Mutating a minibinder against a bacterial GFA family protein

The target was a GFA family protein from bacteria.

Target sequence: MTRFAHCCCGSLRVKATGEPAFVAACHCMECQRRTGSPFGVSTYFPKEQVHIEGPSKVYMRGSDSGRKIEFHFCPDCGSTVFWYAEGLPDMVGIAFGAFADPAMPRPTLSVWETTRHPWVTFDHELNGFTVQPNIDDLDLERPTHGAANDRSSTA

Starting binder sequence: DSRREFMNRFVENMIAEMKSEETREAAREYIKKHGPKSPEEAIPIIMKAIMENNGEDADVFDFF

Computed backbone of the complex, before any changes:
Amino acid sequence: MTRFAHCCCGSLRVKATGEPAFVAACHCMECQRRTGSPFGVSTYFPKEQVHIEGPSKVYMRGSDSGRKIEFHFCPDCGSTVFWYAEGLPDMVGIAFGAFADPAMPRPTLSVWETTRHPWVTFDHELNGFTVQPNIDDLDLERPTHGAANDRSSTA
Amino acid sequence: DSRREFMNRFVENMIAEMKSEETREAAREYIKKHGPKSPEEAIPIIMKAIMENNGEDADVFDFF
Repeated sequence: MTRFAHCCCGSLRVKATGEPAFVAACHCMECQRRTGSPFGVSTYFPKEQVHIEGPSKVYMRGSDSGRKIEFHFCPDCGSTVFWYAEGLPDMVGIAFGAFADPAMPRPTLSVWETTRHPWVTFDHELNGFTVQPNIDDLDLERPTHGAANDRSSTA
Repeated sequence: DSRREFMNRFVENMIAEMKSEETREAAREYIKKHGPKSPEEAIPIIMKAIMENNGEDADVFDFF
């Protein structure tokens, strides 16, 4: 199957062949700020499945590990469309919303559940995590529904 | 068989970023035991191995 993603104005374009390797919802505050939305949704594809055309500008984001993410956004309309994460050198991240396609595969992972807005829920099962892997009783056979099966507590 | 090769490379890259040899060995053992066929299946397995090793190397999942 072939899917197409692009920025709001159409100048920065992505062709993705095949299925994504995974799709994840992230509720961290950086993803909320970057998207201007209550959470971000990332699709990740092997690089060989992705063809990119058009101009982009780069925003480099650091992380606690010291690894960086290289975000590409359209210089004309500002939409972030794709990125390269140092921790996944063989993949391309593509903004879920840039496909604007209701047939896109749903997220199967939900991370940073501690900052998820309480009114955001999913009506399907997915693996939920309170933060990057802080779930003590991960049941590989029973994913959560976007609410963490949270064993961590904060004072 | 390019899908299997991609999945193996994904796992190898994740394990190579781990600093603790004990976490690396646990991750290899869990991957061998569960036999995931995609990164989507492998991610929870690797997370489980990290958590059972006191959460050491959890920062390999910094691409969200």

All structures and binding outcomes described here came from prediction, and none was measured.

The first mutant, F63M/F64Y, changed the end of the binder's tail. F63 had packed against target F22, Y44 and L88, and F64 against target F22, A24, C26 and V111. Predicted binding was reduced, and the model could not place the mutant reliably. Methionine lacks a flat ring and tyrosine adds a polar hydroxyl, so either might have suited this largely hydrophobic patch less well.

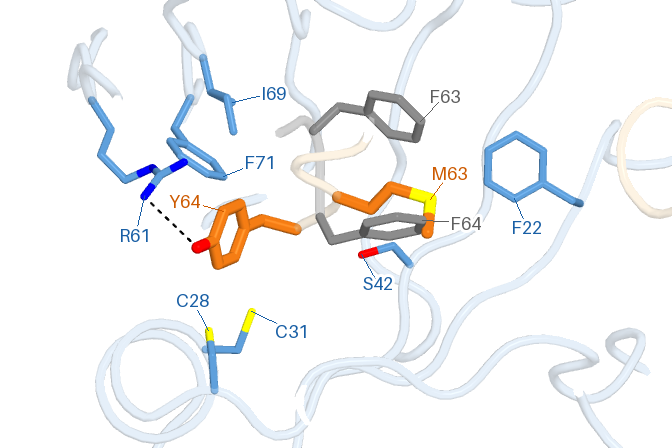
F63M/F64Y near target F22, C31 and R61, with old side chains gray, new ones orange and target residues blue. The close-ups each come from a single predicted structure, whose polar contacts are dashed; the text goes by what most predictions agree on, which may be fewer bonds.

E17Q altered a residue in the binder's first helix that formed a salt bridge with target R67. The mutant was less likely to bind, by the model, and had no dependable pose. Glutamine is similar in size but neutral, so this design may have relied on the charge attraction.

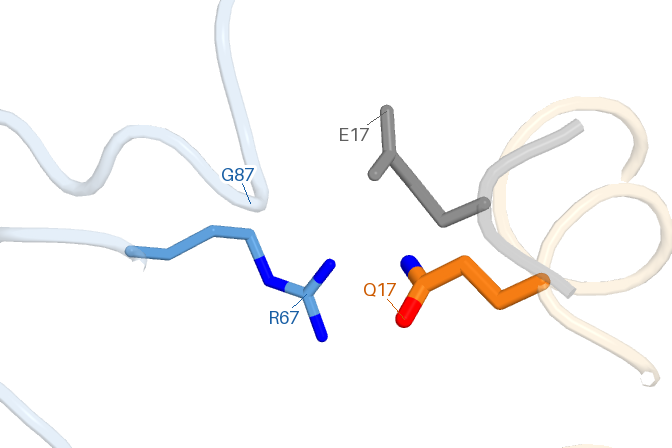
E17Q laid onto the earlier design's pose, beside target R67 and G87.

A58P/F64L changed binder A58, which lay against target P133, along with the terminal phenylalanine. Computed binding went down sharply, leaving the binding mode uncertain. Proline could have constrained the tail, or leucine could have filled the space by target F22 and V111 poorly.

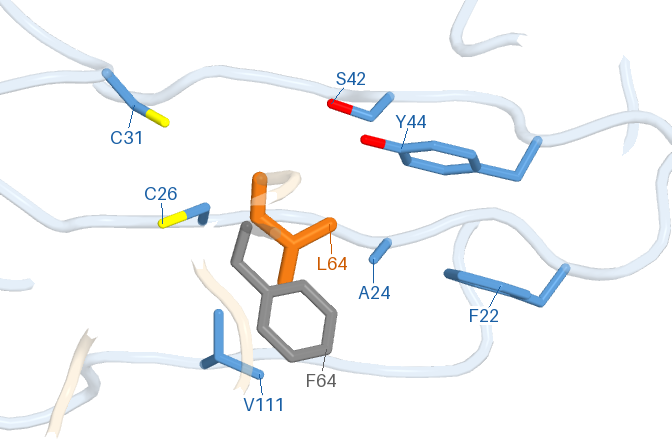
F64L with target F22, A24, C26 and V111.

E40L/F64W again replaced F64, together with E40, a residue of the binder's third helix that hydrogen-bonded to target T108. The pair was predicted to be very damaging, and no trustworthy complex emerged. Leucine cannot make a side-chain hydrogen bond and tryptophan may have been too bulky, but their effects could not be separated.

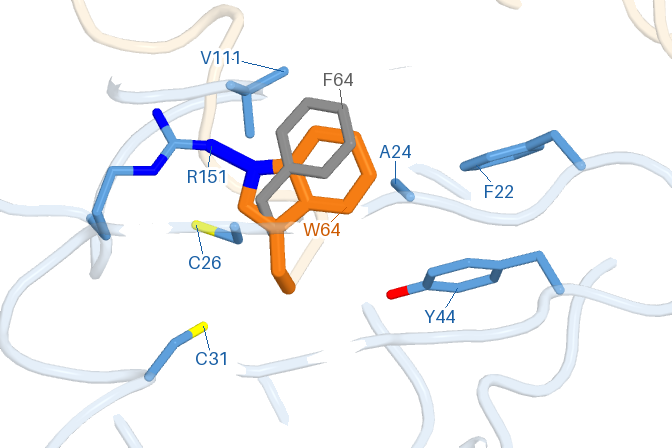
F64W among target F22, C26, Y44 and V111.

In K48A/F63K, the binder's K48 had rested on target L138, and F63 on target F22, Y44 and L88. This mutant was far inferior by the score, with no reliable placement. A charged lysine seemed a poor match for those hydrophobic neighbors, although shortening K48 might also have mattered.

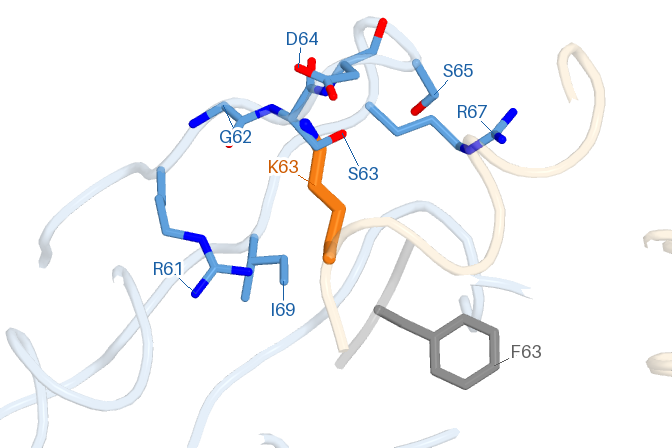
F63K laid onto the earlier design's pose, with target R61, S63, S65 and R67.

D62Q/F64L paired the leucine at the tail's tip with a change to binder D62, which hydrogen-bonded to target S63 and S65 and formed a salt bridge with target R67. Predicted binding was reduced, and the pose was uncertain. Losing either the carboxylate or the ring was a plausible cause.

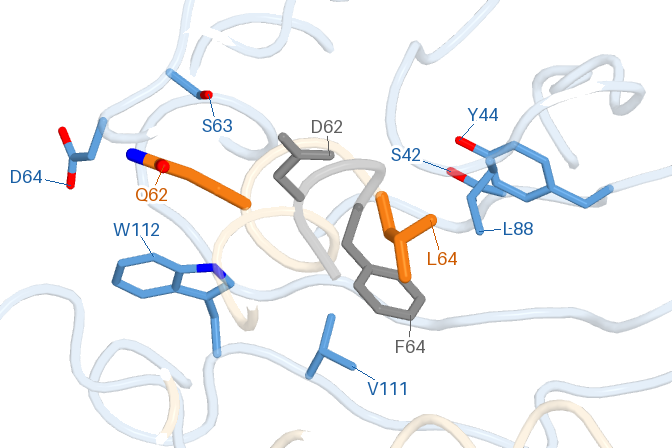
D62Q/F64L with target Y44, S63, L88 and V111.

F63K was then made alone, replacing the ring that met target F22, Y44 and L88. Computed binding fell steeply, again without a credible pose. This mutation was thus sufficient for a large loss without K48A, probably because it put a charge where the target favored a nonpolar ring.

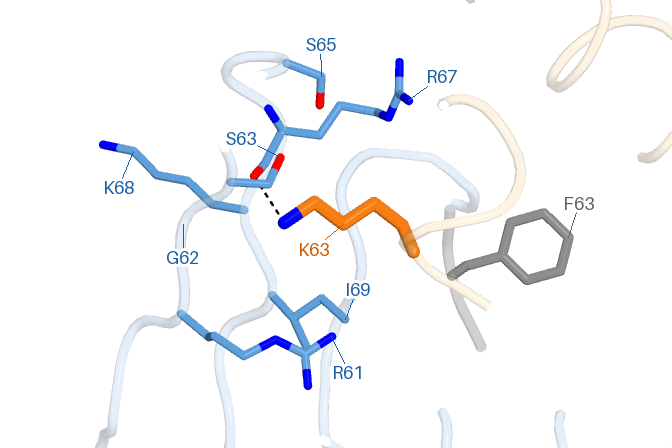
F63K near target R61, S63, R67 and I69.

P44I replaced a proline in the binder's third helix that touched target N127. Predicted binding was essentially unchanged, and the starting design remained the current lead. The isoleucine packed against target L109 instead, while binder F64 lost a backbone hydrogen bond to target R61. Small gains and losses may have canceled.

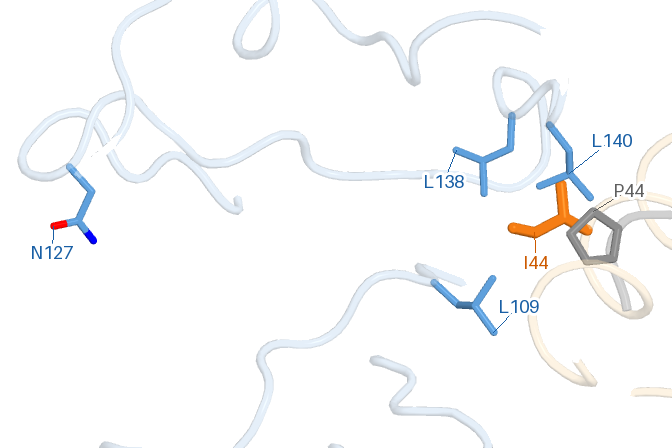
P44I beside target L109, N127 and L138.

E17Q/M51E changed the binder's salt-bridge partner for target R67 and a third-helix methionine that packed against target P133. The mutant was much more likely to bind, by the model, and became the current lead. Q17 hydrogen-bonded to target R67 and the backbone of target G87, and binder N13 also bonded to that backbone. E51 made no lasting contact with the target. Since E17Q alone had lowered predicted binding, M51E evidently mattered in this combination, though the contacts did not show how, and it was never tested by itself.

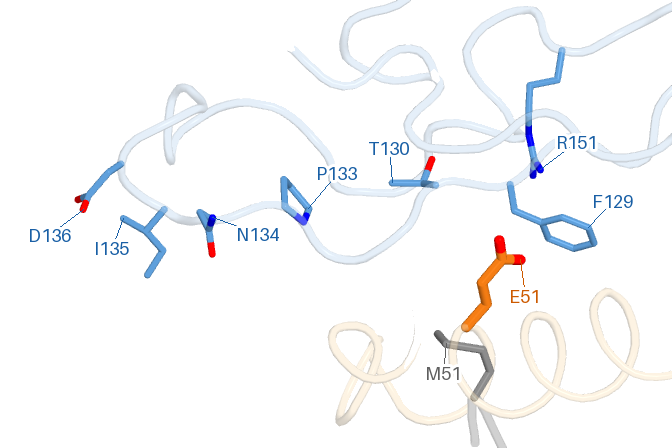
M51E with target F129, P133, I135 and R151.

P44I was repeated in the new lead, where the binder's proline packed against target L109, N127 and F129. This time computed binding went down. Isoleucine kept those partners, but the binder shifted on the target. Proline may have fitted this arrangement more closely, and a mutation tolerated in one background was not tolerated in another.

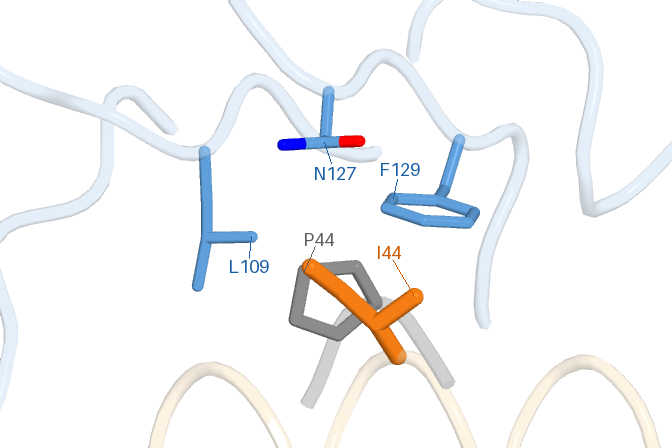
P44I against target L109, N127 and F129.

P44K put a long, charged side chain at the same site by target L109, N127 and F129. The mutant was inferior by the score. Lysine also retained these neighbors, so the contacts did not explain the drop. With both hydrophobic and charged replacements falling short, this lead may have depended on proline's compact shape or its effect on the helix.

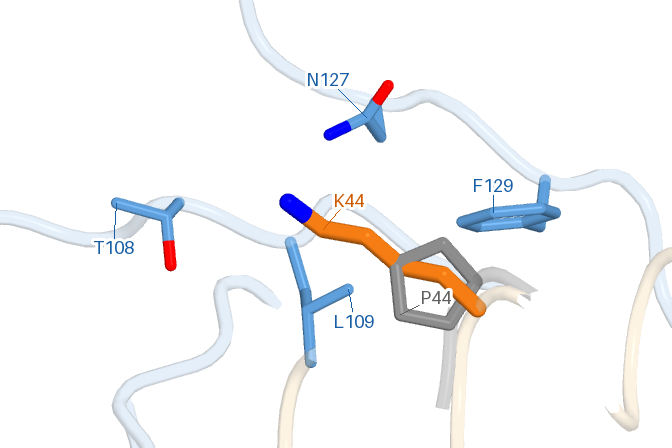
P44K with target T108, L109, N127 and F129.

N13R/P44I combined the isoleucine with a change to binder N13, the asparagine bonded to the backbone of target G87. Predicted binding was reduced. R13 exchanged that bond for packing against target P89 and a salt bridge with target D90, while I44 additionally reached target L140. P44I had already been unfavorable in this lead, so the arginine's own effect remained unclear.

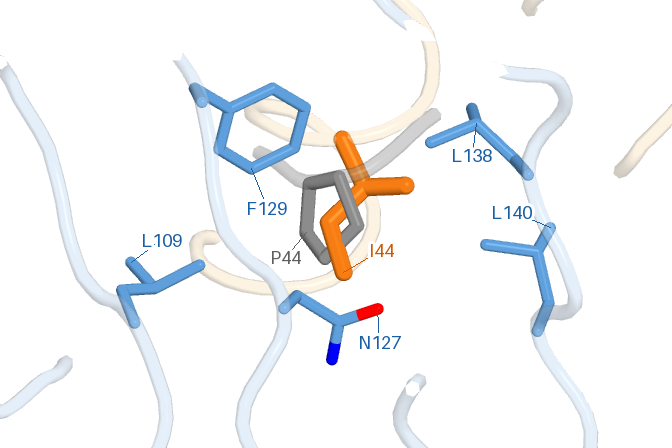
P44I near target L109, F129, L138 and L140.

K48Q/D59E changed binder K48, which no longer had a stable target contact, and binder D59, which lay against target S65 and made a backbone hydrogen bond to target R67. Computed binding went down greatly. Q48 bonded to the backbone of target I135, but E59 sat near the negatively charged target D64. The pose moved, and binder F63 lost target F22 and Y44. Repulsion may have displaced the tail, although neither mutation was tested separately.

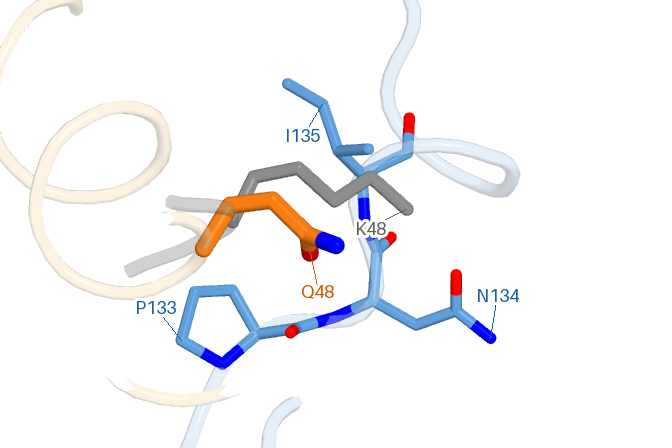
K48Q beside target P133, N134 and I135.

N54W altered a binder loop residue with no persistent contact with the target. It was predicted to be severely damaging, and the model found no convincing arrangement. Interface contacts offered no explanation. Asparagine readily adopts turn conformations that tryptophan disfavors, so the loop leading into the tail may have been disturbed.

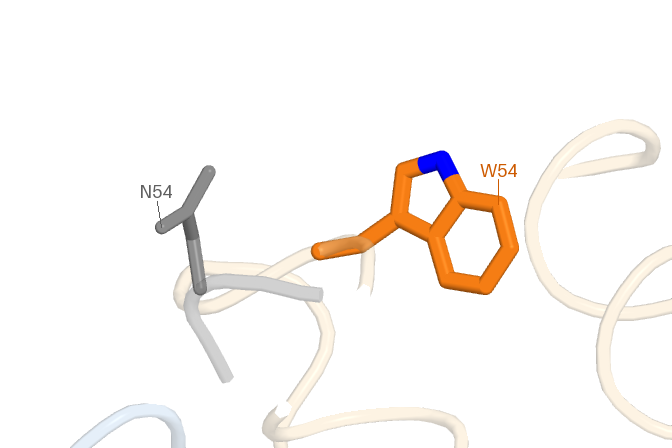
N54W, with no target residue close enough to be drawn.

F6R replaced a ring in the binder's first helix that packed against target P46 and M91. The mutant was less likely to bind, by the model. Arginine kept P46 but lost M91, and binder F10 lost M91 too. A flexible, charged side chain probably covered this hydrophobic spot less effectively.

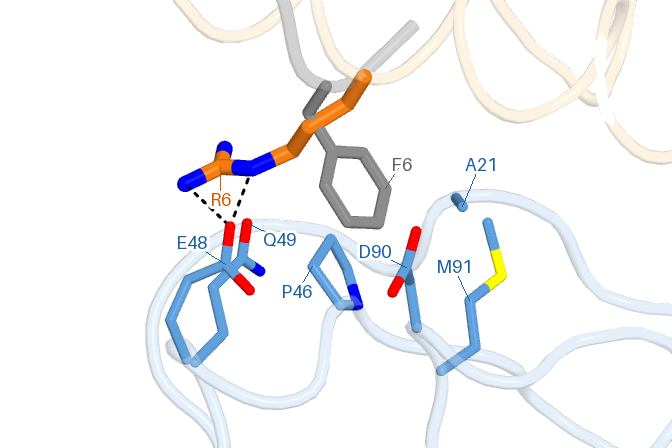
F6R near target P46, D90 and M91.

F63Y added a hydroxyl to the binder ring lying against target F22, Y44 and L88. Predicted binding was reduced. Tyrosine preserved that packing and the backbone hydrogen bond to target Y44, so no lost contact accounted for the result. Taken with the lysine mutant, it suggested that this site disfavored polar groups.

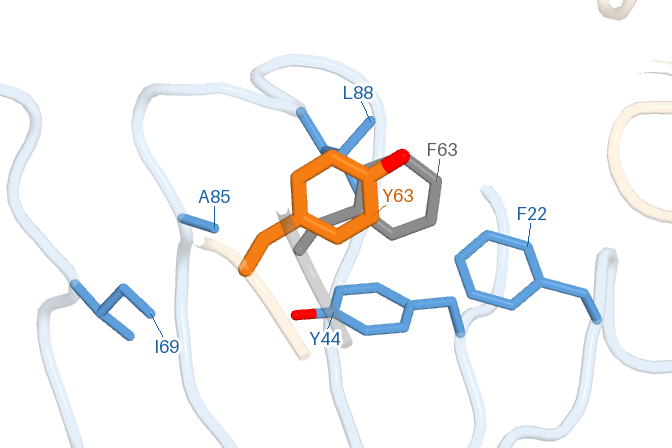
F63Y among target F22, Y44, A85 and L88.

M47W enlarged a residue in the binder's third helix that rested on target F129. It was predicted to be tolerated, with about the same outcome as the current lead, and was not carried forward. The pose shifted, and tryptophan packed against target Q132 and P133 and hydrogen-bonded to the backbone of target V131. One set of contacts apparently substituted for another.

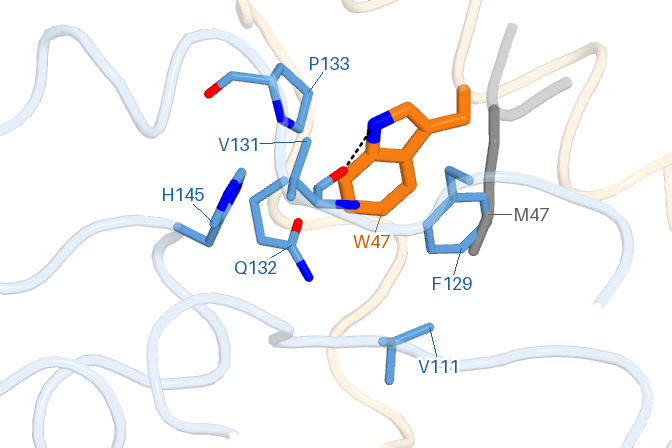
M47W with target F129, V131, Q132 and P133.

M14I/D62L changed binder M14, which only grazed target L88, and binder D62, which engaged target R61, S63, S65 and R67. The mutant was far inferior by the score. I14 remained at the fringe of the interface, whereas L62 held none of the aspartate's contacts, and binder F64 lost target F22. Removing the carboxylate from its polar network was the likelier cause, but M14I could not be excluded.

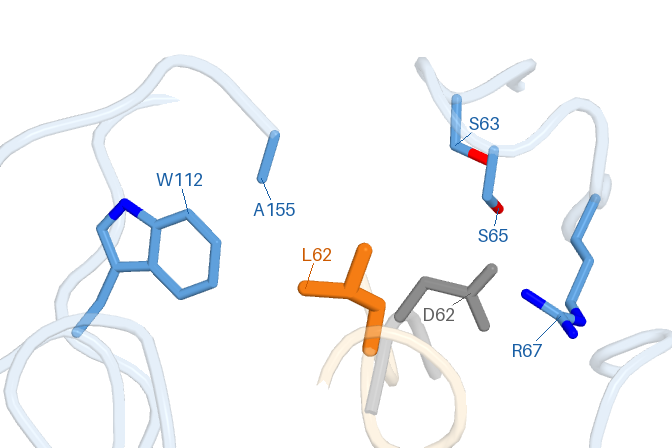
D62L beside target S63, S65 and R67.

P39V replaced the proline near the start of the binder's third helix, which packed against target A21 and M91. Predicted binding was improved, and this mutant became the current lead. Valine kept both partners and also reached target F22, while binder F6 gained target D90 and binder F10 lost target M91. The branched hydrophobic side chain probably filled this spot more fully.

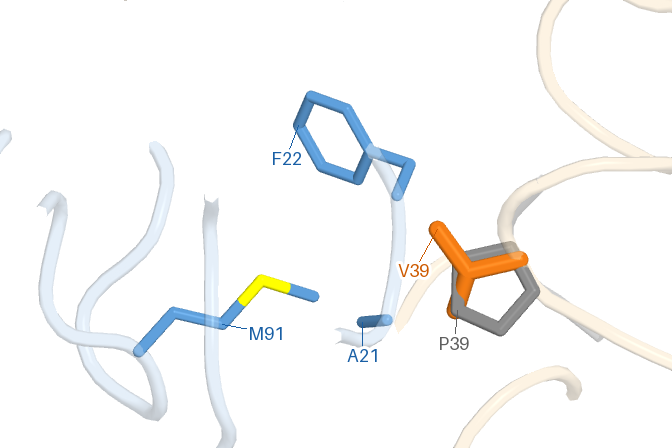
P39V against target A21, F22 and M91.

The best design overall therefore carried E17Q/P39V/M51E. It had a confidently modelled interface and was far superior to the starting binder by the score.

Final binder sequence: DSRREFMNRFVENMIAQMKSEETREAAREYIKKHGPKSVEEAIPIIMKAIEENNGEDADVFDFF

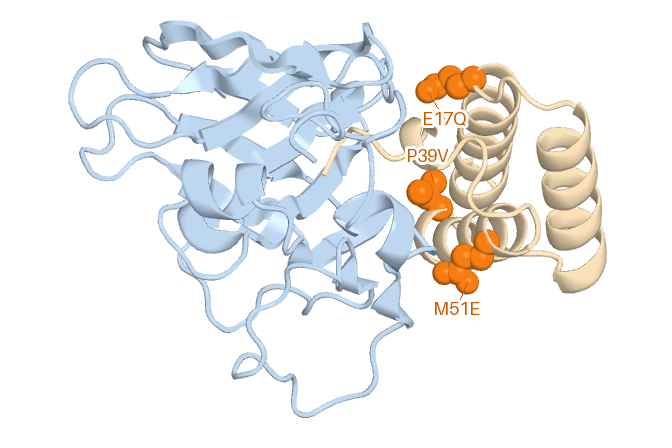
The final complex, with the target pale blue, the binder pale orange and the side chains that differ from the start shown as orange spheres.

For this target, the predictions favored hydrophobic coverage of F22 and its neighbors. Binder F63 lay against target F22, Y44 and L88, and binder F64 against target F22, A24, C26 and V111. Phenylalanine outperformed both lysine and tyrosine at position 63. Every mutant lacking F64 also fared worse, although each carried a second mutation. Binder V39 and I43 extended the nonpolar surface, and F6 and F10 covered target P46, M91 and L88. Along target L109 and F129, the favored design kept proline at binder position 44, while position 47 accepted methionine or tryptophan.

Around this core, the predictions favored specific polar partners: aspartate at binder position 62 for target S63, S65 and R67, and binder N13 and Q17 for the backbone of target G87, with Q17 advantageous only alongside E51. The changes to avoid were positive charge at binder positions 6, 44 and 63, tryptophan at loop position 54 and, less certainly, removing the charge at 62 or lengthening the acid at 59.